Engineer: How does a nanobody cover a surface where hydrophobic side chains lie among charged ones? That is the problem posed by this site on a DUF6898 domain-containing protein from Ferruginivarius sediminum.

Target sequence: MREDRVIIEFLPQGRFVKVSAMDPQTLTEVTIVGDAARGEEQLKRAALNKLRYVLERDGGGRGPARGSGGGK

Starting nanobody: QVQLVETGGGLVQPGGSLKLSCAASGSISRLKYMGWYRQAPGKQRELVATMYRDGSILSEDSVKGRFTISRDNAKNTVYLQMNSLKPEDTAVYYCNAMESISSKEIYWGQGTQVTVSS

Structure prediction before any mutation:
């Protein structure tokens, strides 16, 4: 995953912020919800970490899904 | 919803140029991203370039310096100028548009064939 290529969106919801991150190559998207007081950089890092985890689990070929993609 | 109409594909010799156009129509006020993907035979679809509403651009390294994405806001049209075309650029090129990544409203054109062959 190229972190400099990830699309990030922030959606304020009162005291919380919904942060979405998408890898434009695969169109894989994740969302986190965080406290608005944490600041944008910390929230962005959390979303990026989740996206990396999902991509490496699903796209890295080392996850628990074996065979022809585990039915997906 | 949103309709995307692609034009400009065709057959071209190596080293040649083509300009693709993608006109958006319908409920377009919410679109934040417009760009191009391509799919070559036997390969996965890949990003070529995308343009954000603010004018910033994301493009793949393999096409940087050769392909330029631009837009005409008055026509809601995005363009892909392709120069110095190589046989490996042969693919179906798809226009793509998205509202917000969280909304998952993703729109695709029907694709236009680009063939680079000597």
């Amino acid at each position: 995953m190229r972190e400099d290529r990830v699309i990030i969106e922030f959606l304020p919801q009162g005291r919380f912020v919904k942060v979405s991150a998408m890898d434009p190559q695969t169109l894989t998207e994740v969302t986190i919800v965080g406290d608005a007081a944490r600041g944008e950089e910390q929230l962005k890092r959390a979303a990026l970490n989740k996206l990396r985890y999902v991509l490496e689990r699903d796209g890295g070929g080392r996850g628990p899904a074996r065979g022809s993609g585990g039915g997906k | 919803q949103v309709q995307l109409v692609e034009t400009g594909g065709g057959l071209v010799q190596p080293g040649g140029s083509l300009k693709l156009s993608c006109a958006a129509s319908g409920s377009i006020s919410r679109l934040k991203y417009m760009g191009w993907y391509r799919q070559a035979p036997g390969k996965q679809r890949e990003l070529v370039a995308t343009m954000y509403r603010d004018g910033s651009i994301l493009s793949e390294d393999s096409v940087k310096g050769r392909f330029t994405i631009s837009r005409d806001n008055a026509k809601n049209t995005v363009y892909l100028q392709m120069n110095s075309l190589k046989p490996e650029d042969t693919a179906v090129y798809y226009c793509n548009a998205m509202e917000s990544i969280s909304s998952k409203e993703i729109y695709w054109g029907q694709g236009t064939q680009v063939t680079v062959s000597s």

Analyst: The target's strands present I7, L11, M22 and L27 alongside acidic E9 and E29. The binder meets them mainly through its CDR loops, while its framework reaches target R2, R5, P24 and Q25. Numbering is sequential along each chain and follows no antibody scheme. All structures and effects on binding here are computed rather than measured.

Engineer: What does the first trial, I101N in the binder's CDR3, do?

Analyst: The modelled interface deteriorates. Binder I101 rests against target I7, E9, S20, A21 and M22, and its backbone hydrogen-bonds to E9. The variant has no reliable pose, but polar asparagine probably suits this largely nonpolar patch poorly.

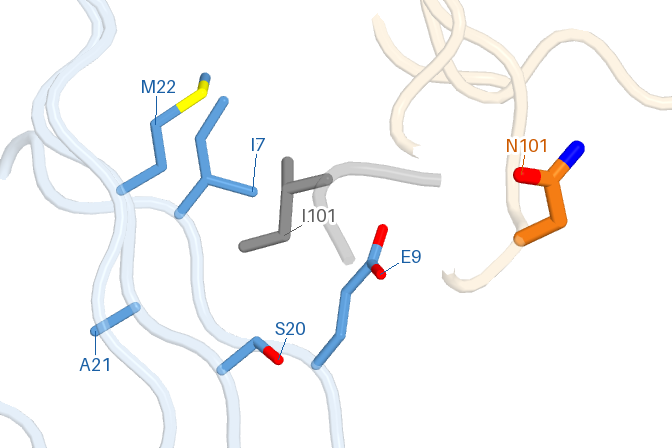
I101N overlaid on the parent pose, with the old side chain gray, the new one orange and target I7, E9, S20, A21 and M22 blue. In every panel, a dashed line is a polar contact in that particular model; the text follows the consensus of the predictions, so the two can differ.

Engineer: And Y33N/K104A?

Analyst: That pair is predicted to weaken binding. In CDR1, Y33 contacts target I7 and hydrogen-bonds to E9, whereas K104 in CDR3 only grazes target E29. The new contacts are uncertain, and the two effects cannot be separated.

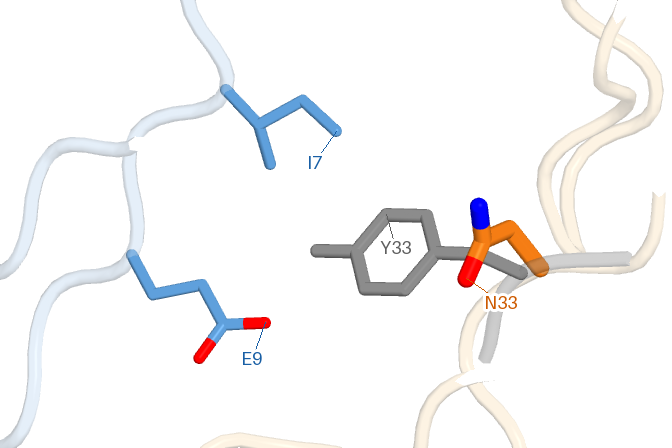
Y33N overlaid on the parent pose beside target I7 and E9.

Engineer: What about S100Y/I101R in CDR3?

Analyst: Binding is predicted to weaken. Binder S100 hardly reaches target E9, while I101 covers much of the strand surface. Both replacements add bulk and arginine adds charge, which may disturb the fit, though no dependable pose shows how.

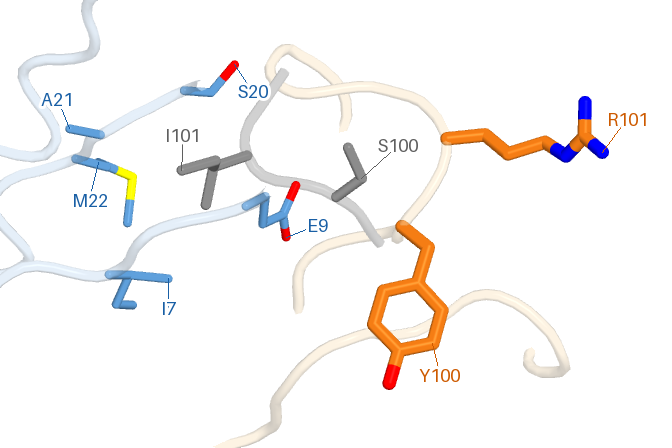
S100Y/I101R placed on the parent pose near target I7, E9, S20 and M22.

Engineer: How does K32Y/Y33W in CDR1 fare?

Analyst: The modelled interface deteriorates here too. Binder K32 only brushes target E9, and Y33 engages both I7 and E9. Two larger rings might crowd the loop, but the variant cannot be placed with confidence.

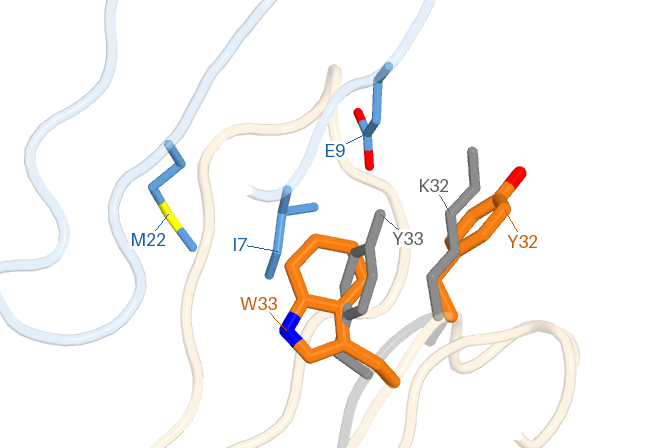
K32Y/Y33W placed on the parent pose near target I7, E9 and M22.

Engineer: And I101R alone?

Analyst: It is predicted to weaken binding, and its pose is uncertain. Arginine could in principle pair with target E9, yet both it and asparagine fall short of isoleucine. I infer that this position needs nonpolar contact with target I7 and M22.

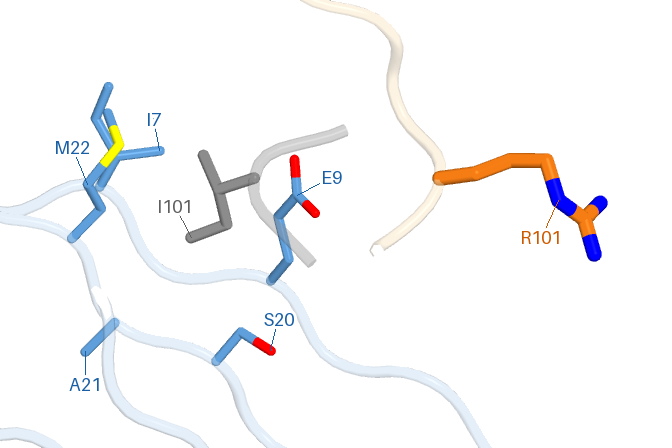
I101R overlaid on the parent pose among target I7, E9, S20, A21 and M22.

Engineer: What happens with Y33A/S102I?

Analyst: The modelled interface improves greatly, and this becomes the parent sequence. In CDR3, S102 only skims the target, whereas I102 lies against target E9, L11 and S20 and makes a backbone hydrogen bond to E9. Binder A33 gives up tyrosine's hydrogen bond and most of its contact with target I7.

The pose shifts: binder K32 now lies along target I7 and E9, forming a salt bridge with the latter, while binder E60 loses its bridge to target R5. Perhaps alanine makes room as isoleucine adds packing, but neither mutation is tested alone.

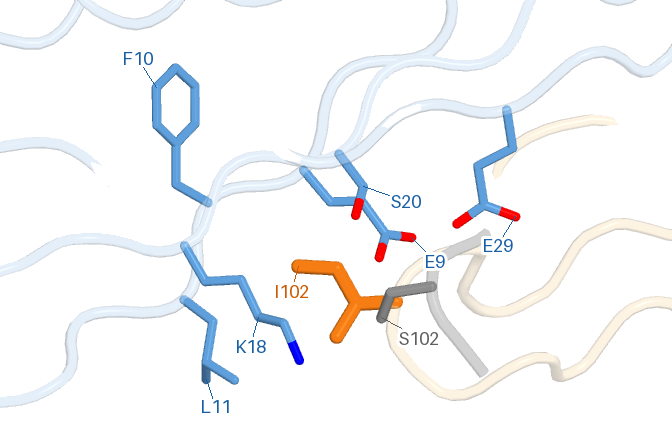
S102I with target E9, F10, L11, K18, S20 and E29.

Engineer: From that parent, what does I101V/I102Y do?

Analyst: It is predicted to weaken binding sharply. Both binder isoleucines cover the strands and bond to target E9 through their backbones. Valine may underfill one site or tyrosine overfill the other; without a trustworthy pose, either is conjecture.

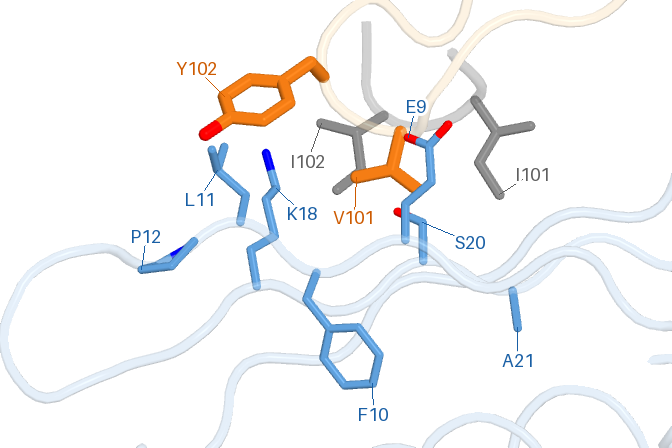
I101V/I102Y overlaid on the parent pose near target E9, L11, K18 and S20.

Engineer: And M98Y/I102R, also in CDR3?

Analyst: The modelled interface deteriorates severely. Binder M98 sits against target M22, and I102 against E9, L11 and S20. The replacements have no reliable placement, though a rigid ring and a long cation plausibly fit worse than the nonpolar chains they replace.

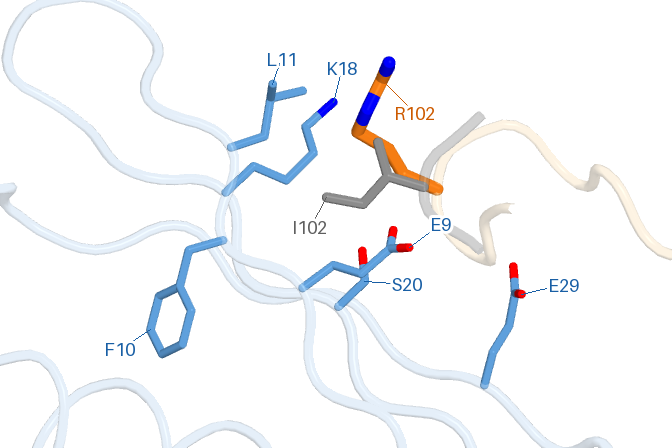
I102R with target E9, F10, L11, K18, S20 and E29.

Engineer: What does I106L give?

Analyst: A predicted weakening of binding. Either side chain at this CDR3 position only grazes target M22. Binder K32 loses its contact with target I7, but the local contacts do not explain the result.

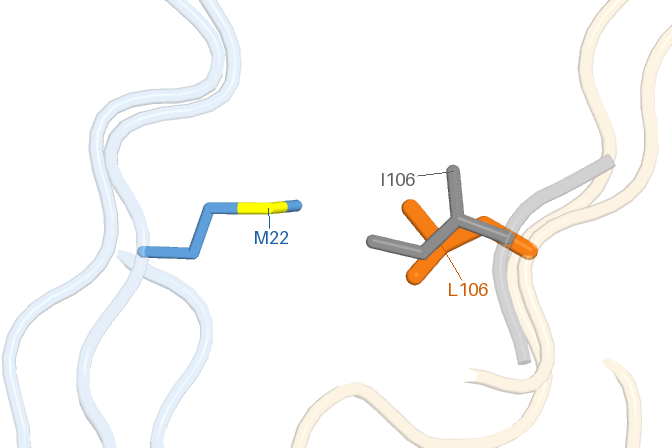
I106L beside target M22.

Engineer: How about K32N?

Analyst: The modelled interface deteriorates. Binder N32 still touches target I7, but a hydrogen bond replaces lysine's salt bridge and packing with target E9. Lysine's reach, its charge or both probably help here.

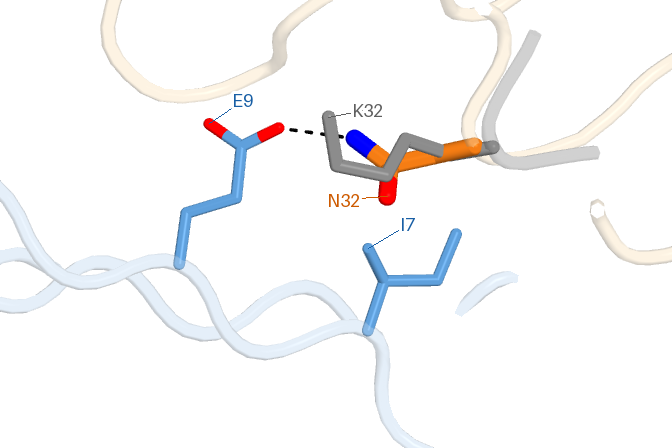
K32N beside target I7 and E9.

Engineer: What comes of M98L?

Analyst: This mutation is predicted to strengthen binding, and it joins the parent sequence. Methionine contacts target M22, while leucine reaches both M22 and I7, suggesting that its branched shape fits this hydrophobic patch better. Nearby, binder I101 gains contact with target E29 and loses it with A21.

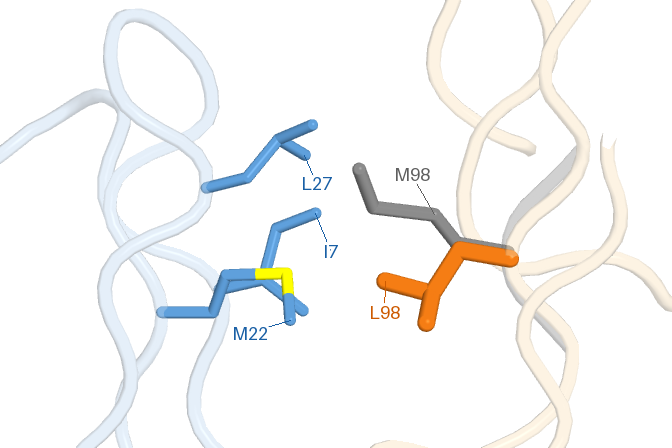
M98L with target I7, M22 and L27.

Engineer: And E99L/I106L in CDR3?

Analyst: The modelled interface improves, so both are carried forward. Binder E99 and I106 have only marginal contact with target E9 and M22, respectively, and neither leucine holds a lasting contact. Binder K32 even loses its salt bridge to target E9, so the contacts do not explain the gain.

Removing a negative charge near target E9 may help, especially as I106L alone is unfavorable in an earlier parent. Still, no trial isolates E99L.

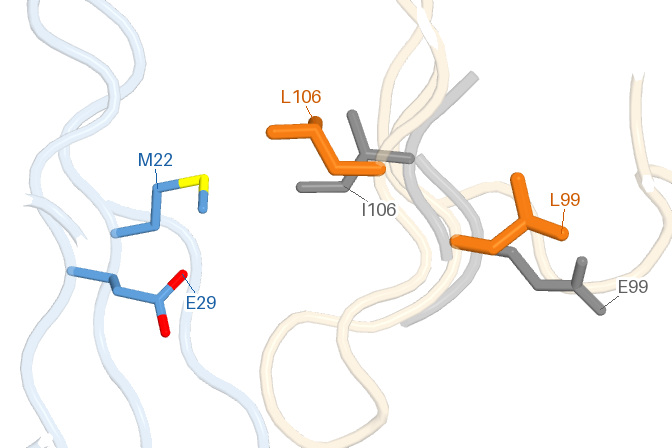
E99L/I106L with target M22 and E29.

Engineer: What does L99K do at that position?

Analyst: Predicted binding is essentially unchanged, and the parent sequence keeps leucine. Neither residue consistently touches the target. That fits the idea that shedding glutamate matters more than what replaces it.

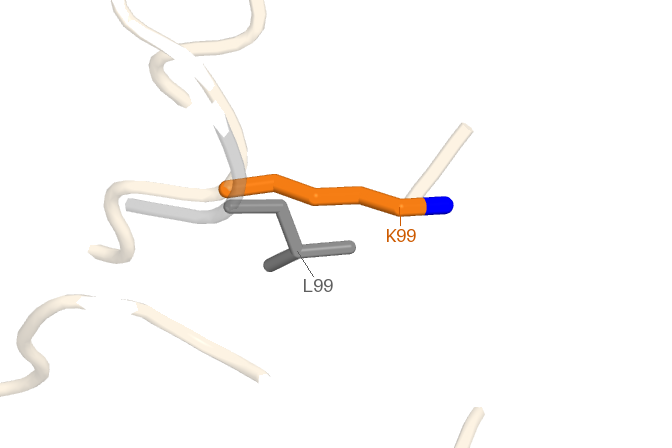
L99K, with no target residue close enough to draw.

Engineer: How does Y52W in CDR2 turn out?

Analyst: The modelled interface deteriorates markedly. Binder Y52 lies against target R5 and I7 and hydrogen-bonds to the R5 backbone. Tryptophan keeps that packing and adds target P24, but lacks the bond. Meanwhile, binder K32 regains its salt bridge to target E9 and leaves I7. The missing hydroxyl or the wider ring probably costs more than the new contacts supply.

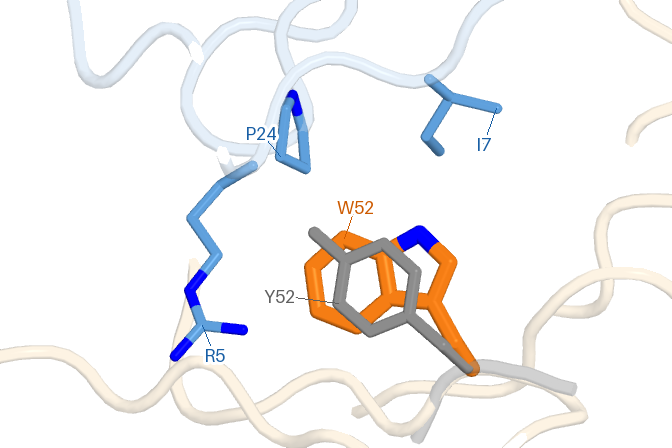
Y52W with target R5, I7 and P24.

Engineer: And S103L?

Analyst: The modelled interface holds about level, so serine stays. Neither side chain at this CDR3 position maintains contact with the target, which presumably leaves the added hydrophobic surface nothing to cover.

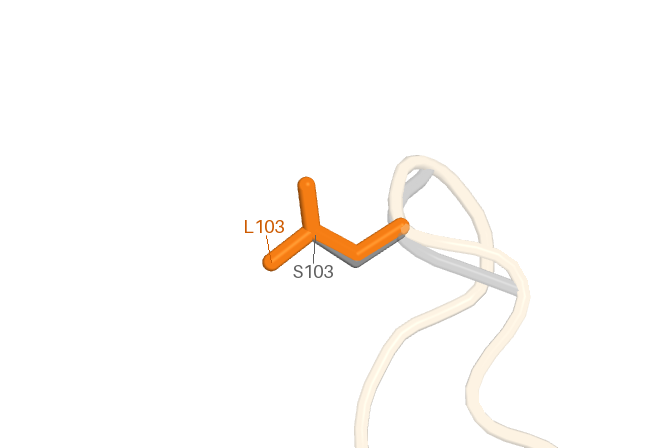
S103L, with no target residue near enough to show.

Engineer: What about S100Y/I102G?

Analyst: Together they are predicted to weaken binding greatly. Binder S100 hydrogen-bonds to target E9 in this parent, while Y100 instead leans on E9 and E29. Binder I102 covers target E9, L11, K18 and S20; glycine scarcely touches them and loses the backbone bond to E9. The pose also shifts. Lost packing and a looser loop are plausible causes, though either mutation could contribute.

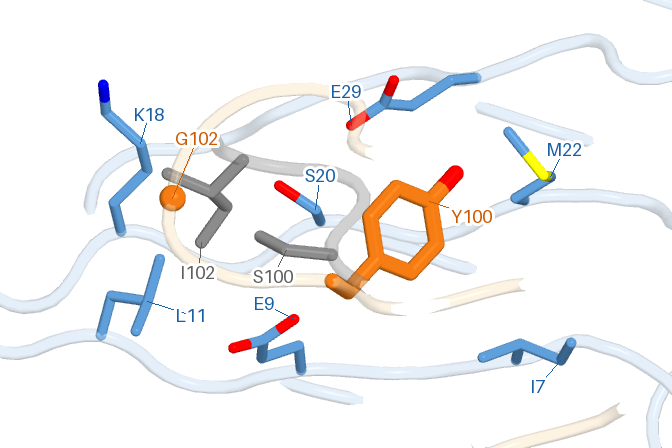
S100Y/I102G with target E9, L11, K18, S20 and E29.

Engineer: Which design is best overall?

Analyst: The one carrying Y33A/M98L/E99L/S102I/I106L. Its interface is confidently modelled, and it is predicted to bind far better than the start.

Final sequence: QVQLVETGGGLVQPGGSLKLSCAASGSISRLKAMGWYRQAPGKQRELVATMYRDGSILSEDSVKGRFTISRDNAKNTVYLQMNSLKPEDTAVYYCNALLSIISKELYWGQGTQVTVSS

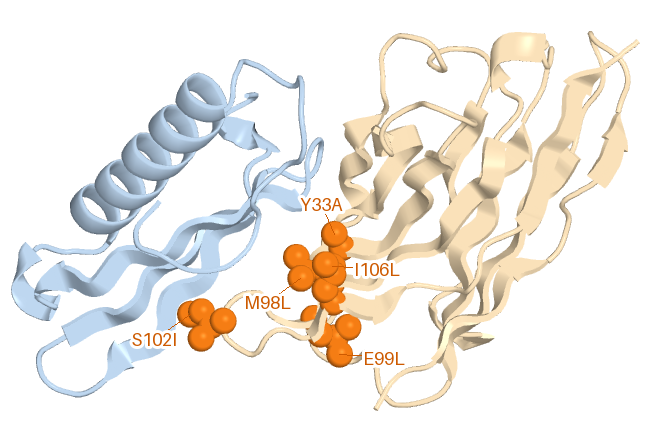
The final complex, with the target pale blue, the binder pale orange and the side chains of Y33A/M98L/E99L/S102I/I106L as orange spheres.

Engineer: So what does this target want from a binder?

Analyst: The predictions favor branched hydrophobic side chains in CDR3: L98 and I101 over target I7 and M22, and I102 against target L11 and S20. Target E9 takes hydrogen bonds from binder S100 and the backbones of I101 and I102. Around this core, the models favor tyrosine at binder position 52, bonded to the target R5 backbone, and the long K32 across target I7 and E9, even without a salt bridge. Alanine at binder position 33 is supported only together with I102.

Further contacts come from binder K104, which pairs with target E29, and framework Y37 and W108, which cover target L27, though their individual worth is untested.

The predictions argue against polar or charged residues at binder position 101, tryptophan at 52, asparagine at 32 and, more tentatively, an acid at 99. Every paired mutation that replaces I102 is also strongly disfavored. Hydrophobic side chains appear most useful where their shape fits the target's strands and leaves the neighboring hydrogen bonds intact.